# Minibinder design against a Fis family regulator: reading changes at a helical interface

The target is a Fis family transcriptional regulator from Pseudomonadota, and the chain used here may be only one domain of it. Proteins of this family are best known as bacterial DNA-binding regulators.

Target sequence: MQILLDVPEKYLDVMHCSKEDFQRDAKLAIAIKFFEMKRLSAGMAAALAGLDRLSFMGELSRFGVTSIDLLKDELSDDVRNA

The site lies near the end of this chain and is mostly helical. Its nonpolar side chains are L54, M57, I68, L71 and L75, with V79 further along. Charged residues surround them: R53, R62, K72 and R80 are basic, while E74 and D78 are acidic. A short loop around G64 and T66 connects the helical parts.

The binder is a 92-residue minibinder that meets this surface with two helices.

Starting design: SERSRIIKQFPRTFPQLFAEAQRLAEEAAREGNEAKVETAARSFARLALENGLANGIEVSIEVKVDYNPEAKEVVLHATLRLSEKAKEELAQ

Structure prediction before any mutation:
């Protein structure tokens, strides 16, 4: 599935980013938010963002998501599913 | 400075994750579930290593599980060591 988003060019000017930067950051923001909301696993969110899992976890800090809560959730999930 | 900010957060993450792993292992031990006890230890070690690497810190982590199934008790023992590469970087 693909998603079309109509982004006025003036928004790119306000954000001081290229079209390519916007597309990359938007994809990351979606993936990270769904992971934060527990709608996607870490592996699924990383894949959606086009990143390996380690790189994805590094991006969480840049987007203001605390890694400790996410690490605790993943630890709890692993134990639950064991 | 980005790296400096990440390094300052690193020491808080591992003790908190370890405390959660110990809590989960204790729950599993009370249920008599050895597989979940082992998973708590193994998952902690994996997640701690991945988080260190994601923050640019190379570490090794060893976890010893002291599980008594008859008493339904468990104690996790974790050792965090910097890799020789990480030690060299910190010495600079």

In helix 1 of the starting binder, L17 and L24 rest against the target's leucine-rich face, E20 lies by K72 and L75, and Q16 touches I68. In helix 2, L47 sits over L71, E74 and L75, T39 contacts D78, V79 and A82, and R46 and E50 form salt bridges with target residues of opposite charge.

Each candidate below changes one or two binder residues of the template, meaning the design currently being built upon. Every structure and every outcome here is computed: a structure prediction model's interface score sets each verdict, and no assay has been run.

## 1. Candidate Q16E/T39F

With Q16E and T39F together, the predicted effect is strongly negative, and the template stays as it is. In the template, Q16 lies against the target's I68, and T39 sits among D78, V79 and A82. The model finds no dependable placement for the changed binder, so the new contacts cannot be read. One possible reason is that phenylalanine is much bulkier than threonine and may not fit where T39 sits. The pair was tested together, so neither change can be blamed alone.

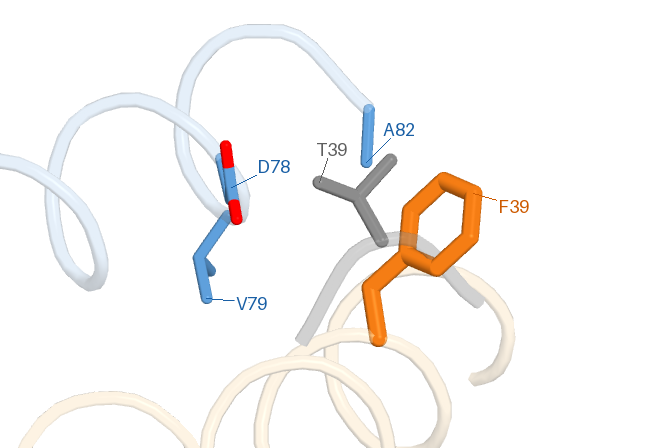
Close-up of T39F, with the old side chain in gray, the new one in orange and target residues D78, V79 and A82 in blue. These views use one predicted model apiece and draw its polar contacts as dashes; some don't hold up in repeat predictions, and the text doesn't count them.

## 2. Candidate I7V/R23E

I7V and R23E, both in helix 1, leave the prediction essentially unchanged, and the template is kept. Neither I7 nor R23 has a steady contact with the target, and neither do V7 and E23. R23E even reverses a charge, yet the predicted effect is neutral. The likely reading is that both side chains are too far from the target for their chemistry to matter much to it.

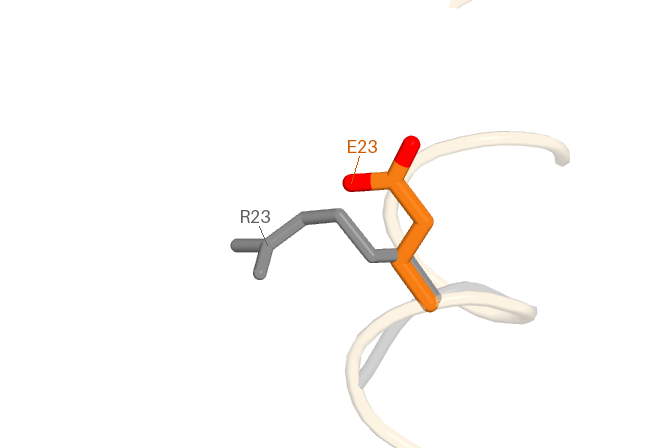
Close-up of R23E, with the old binder laid onto the new pose; no target residue is close enough to be drawn.

## 3. Candidate L17E/R46Q

L17E combined with R46Q has a strongly negative predicted effect, so the template does not move. L17 of the binder sits against the target's L71, K72 and L75. R46 forms salt bridges with E74 and D78, although it also lies near the like-charged R53. The changed complex has no reliable predicted arrangement. It is reasonable to infer that a charged glutamate suits the leucines poorly and that neutral glutamine cannot replace the salt bridges, but the two effects are not separated here.

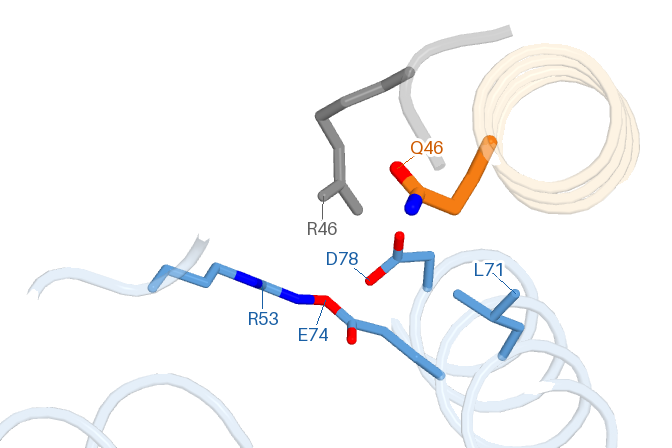
Close-up of R46Q, with the variant laid onto the earlier design's pose, and target residues R53, L71, E74 and D78.

## 4. Candidate L24N

For L24N, a single change, the predicted effect is again strongly negative; the template carries on unaltered. L24 in helix 1 contacts the target's L75, S76 and V79. Once it becomes asparagine, the model no longer places the complex with confidence. Asparagine is polar where leucine is greasy, so it probably gives L75 and V79 a much weaker partner. As nothing else changes, the result can be assigned to this position.

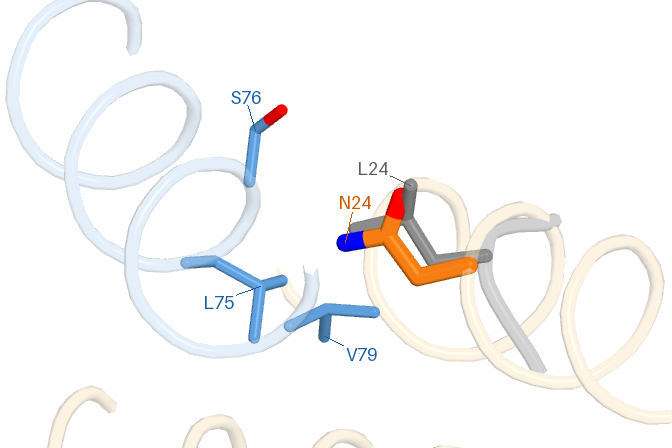
Close-up of L24N, with the variant laid onto the earlier design's pose, and target residues L75, S76 and V79.

## 5. Candidate T39V/L47I

Changing T39 to valine and L47 to isoleucine gives no clear predicted effect, and the template is retained. V39 keeps the contacts of T39 with the target's D78, V79 and A82, and I47 keeps those of L47 with L71, E74 and L75. Elsewhere, the binder's A54 loses its contact with L54. Both replacements are close in size to the originals, which probably explains why the contacts survive.

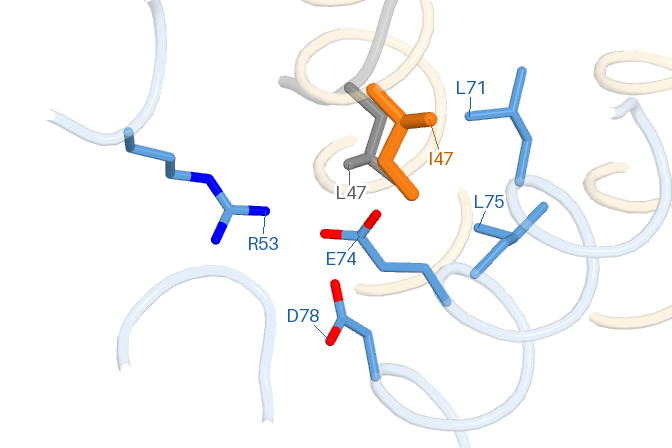
Close-up of L47I, with target residues R53, L71, E74, L75 and D78.

## 6. Candidate T13W/R46E

T13W together with R46E is predicted to be negative, and the template remains in place. T13 only grazes the target's S67, I68 and L71, while R46 is the arginine that pairs with E74 and D78. No trustworthy arrangement emerges for the new side chains. A glutamate at 46 would carry the same charge as E74 and D78, so repulsion is a plausible cause. The share owed to the large tryptophan at 13 remains unknown.

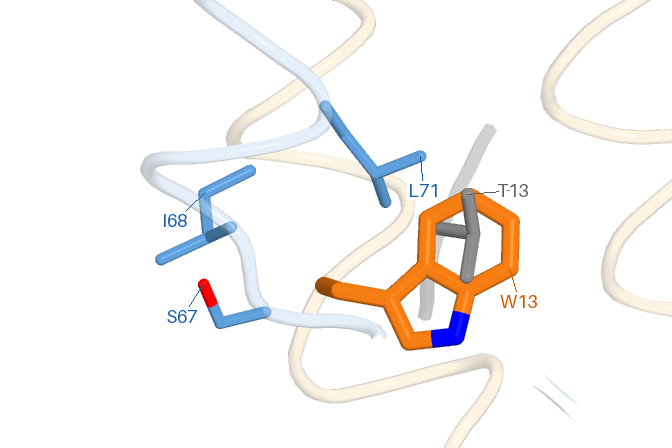
Close-up of T13W, with target residues S67, I68 and L71.

## 7. Candidate E20F/N51F

E20F and N51F, one in each helix, bring a positive predicted effect, and both are carried into the template. F20 keeps the contacts of E20 with the target's K72 and L75 and adds S76. N51 touches only L71, whereas F51 reaches M57 and S67 as well. The probable reason is that large nonpolar rings cover this mostly greasy surface better than a charged or polar side chain. How the gain divides between the two is not known.

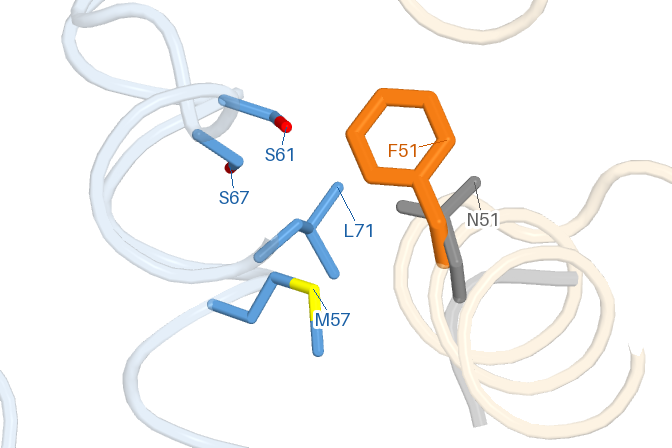
Close-up of N51F, with target residues M57, S61, S67 and L71.

## 8. Candidate L47W/E50R

In this candidate L47 becomes tryptophan and E50 becomes arginine; the predicted effect is negative, and the template is unchanged. W47 holds on to the target's L71 but gives up E74 and L75. R50 forms a salt bridge with E74, a residue whose charge E50 shares. Several other contacts disappear, including the salt bridge from the binder's E2 to R62. Tryptophan's bulk may be shifting the fit, which the new salt bridge does not make up for, but the pair cannot be untangled here.

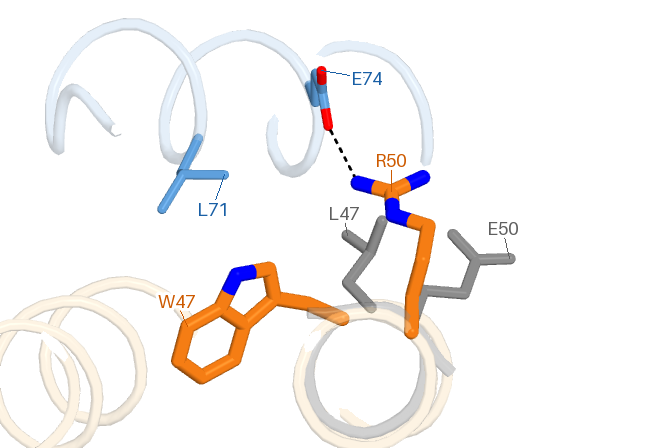
Close-up of L47W/E50R, with the old binder laid onto the new pose, and target residues L71 and E74.

## 9. Candidate Q9E/Q16E

Q9E with Q16E shows no clear predicted effect, so the template is kept. Q9 brushes several target residues between S61 and S67, while E9 brushes only T66. E16 stays against I68 and adds contact and a salt bridge with K72, as opposite charges allow. That gain does not show in the outcome. It may be offset by the thinner contact at 9, though this is only a guess.

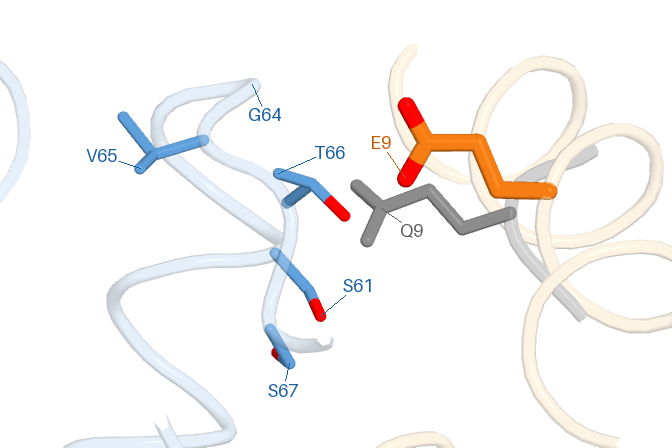
Close-up of Q9E, with target residues S61, G64, V65, T66 and S67.

## 10. Candidate F44W

F44W, tested alone, has a negative predicted effect, and the template keeps its phenylalanine. Both F44 and W44 only graze the target's L75, so the direct contact explains little. The differences lie elsewhere: L47 loses L71, F51 loses M57 and E2 loses its salt bridge with R62, while R46 gains one with E74. Tryptophan is larger than phenylalanine, and it may be nudging the helix and its neighbors out of place.

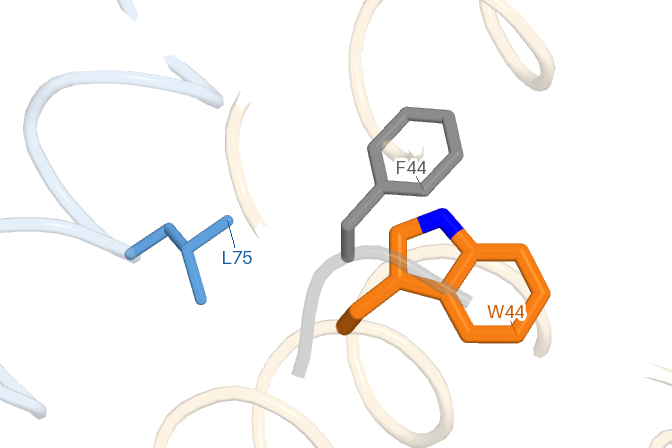
Close-up of F44W, with target residue L75.

## 11. Candidate P15D

For P15D the predicted effect is strongly positive, and D15 joins E20F and N51F in the template. Neither P15 nor D15 has a steady contact with the target. The one recorded gain is at another binder residue, R5, whose side chain now hydrogen-bonds to the backbone of S61. The contacts do not account for so large a shift. Proline lacks the backbone hydrogen that helices normally use for bonding, so a better-formed helix 1 is possible, but that remains an inference.

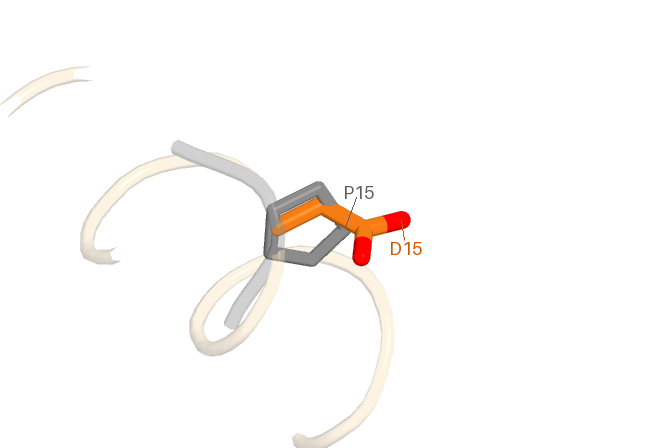
Close-up of P15D; no target residue is close enough to be drawn.

## 12. Candidate Q9R/L47A

Q9R and L47A together give a strongly negative predicted effect, and the template stands. L47 covers the target's L71, E74 and L75, but A47 only grazes L71. At position 9, a faint touch on S61 disappears. R5 also loses its hydrogen bonds to the backbone of S61 and R62, and I6 loses R62. Alanine is probably too small to fill the space leucine occupies, though Q9R may contribute too.

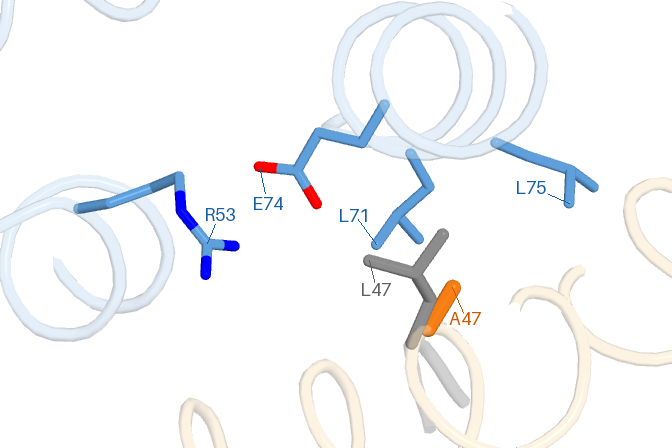
Close-up of L47A, with target residues R53, L71, E74 and L75.

## 13. Candidate E50R

E50R is now tried without a partner, and its predicted effect is strongly negative; the template retains E50. E50 forms a salt bridge with the target's R53 while lying near the like-charged E74. R50 reverses this, pairing with E74 and giving up R53. R46 gains a salt bridge with E74 too, yet R5 loses its hydrogen bonds to the backbone of S61 and R62. Placing a positive charge near R53 is the likely cost, and the new pairings do not repay it.

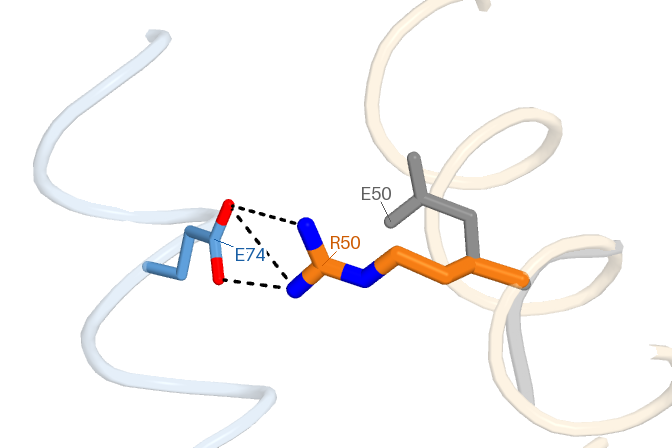
Close-up of E50R, with the old binder laid onto the new pose, and target residue E74.

## 14. Candidate L17F

L17F has a strongly negative predicted effect, and the template keeps leucine. F17 touches the same target residues as L17, namely I68, L71 and L75, so a list of local contacts would miss the problem. The losses are elsewhere: R5 no longer bonds to the backbone of R62, I6 leaves R62 and L24 leaves V79. The bulkier ring may push helix 1 slightly away from its best fit.

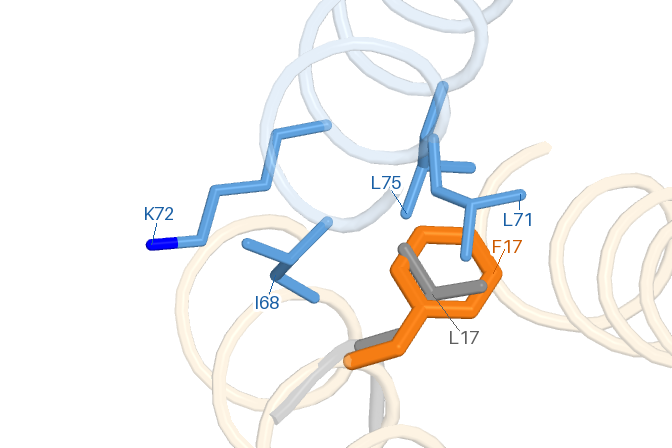
Close-up of L17F, with target residues I68, L71, K72 and L75.

## 15. Candidate N55R

With N55R the predicted effect is strongly negative, and N55 stays in the template. N55, in helix 2, hydrogen-bonds to the target's S61, but R55 has no steady contact. R5's hydrogen bonds to the backbone of S61 and R62 vanish as well, along with I6's contact with S61, while R46 gains a salt bridge with E74. Arginine is longer and charged, and it probably cannot take over the role of the compact asparagine.

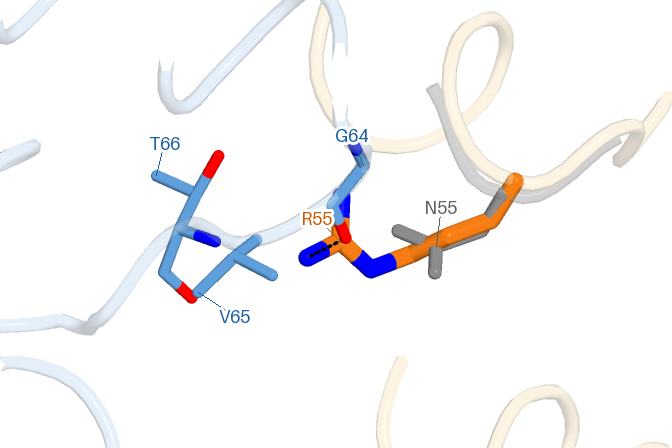
Close-up of N55R, with the old binder laid onto the new pose, and target residues G64, V65 and T66.

## 16. Candidate R5Y/L17F

R5Y joined to L17F is strongly negative in the prediction, and the template is not altered. R5 hydrogen-bonds through its side chain to the backbone of the target's S61 and R62; Y5 has no steady contact. F17 keeps I68, L71 and L75 and adds K72, but I6 loses R62 and L24 loses V79. Since L17F is strongly negative by itself, this candidate cannot show how much R5Y adds, even though losing R5's bonds is a plausible cost.

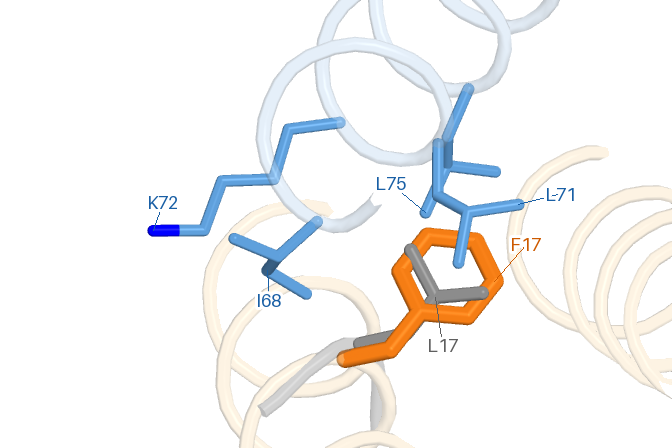
Close-up of L17F, with target residues I68, L71, K72 and L75.

## 17. Candidate A45K/F51L

A45K with F51L has a positive predicted effect, and both changes enter the template. Position 45 has no steady contact with the target before or after. L51 keeps the contacts of F51 with M57 and L71 but drops S67. Leucine is smaller and still nonpolar, so it may sit more easily between those two residues. The contacts do not explain the gain, and either change could be responsible for it.

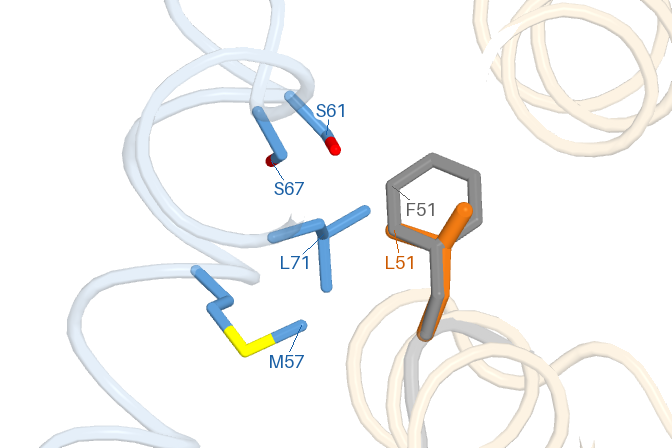
Close-up of F51L, with target residues M57, S61, S67 and L71.

## The final design

The overall best design is this last template, which differs from the starting binder by P15D, E20F, A45K and N51L. Its predicted improvement over the start is large, and its interface is predicted with confidence.

Final design: SERSRIIKQFPRTFDQLFAFAQRLAEEAAREGNEAKVETAARSFKRLALELGLANGIEVSIEVKVDYNPEAKEVVLHATLRLSEKAKEELAQ

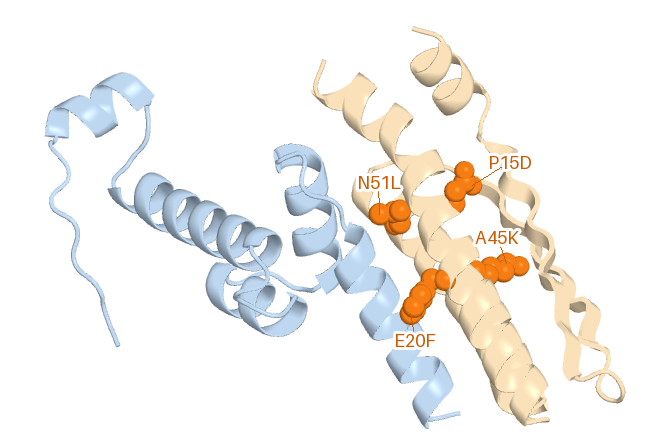
The whole final complex, with the target in pale blue, the binder in pale orange, and the side chains that differ from the start as orange spheres.

## What this target wants from a binder

The predictions favor a nonpolar core of well-chosen size. Positions 17 and 24 of the binder are best left as leucine: L17F and L24N are each strongly negative alone, one keeping the greasy character but adding bulk, the other losing that character. Position 47 also favors leucine against the target's L71, E74 and L75. Isoleucine is tolerated there, while alanine and tryptophan appear only in losing pairs.

Nonpolar side chains also look favorable at 20, facing K72, L75 and S76, and at 51, facing M57 and L71. The evidence comes from paired changes, so the credit at each position stays open.

Charge has to match its surroundings. E50, opposite the target's R53, is well supported, because E50R is strongly negative alone. R46, near E74 and D78, is probably worth keeping, though its replacements were always tested with another change. N55 should stay to bond with S61, and R5 probably should too, for its bonds to the backbone of S61 and R62.

T39 tolerates valine, but phenylalanine there is suspect. Position 16 is less settled: glutamate appears in one strongly negative pair and one neutral pair.

Finally, the predictions warn against judging a change by its own contacts alone. P15D helps greatly without touching the target, and F44W hurts while its direct contact stays the same. A cautious next design would keep the leucines and the matched charges, avoid added bulk at 17 and 44, and treat every expected gain as a hypothesis until binding is measured.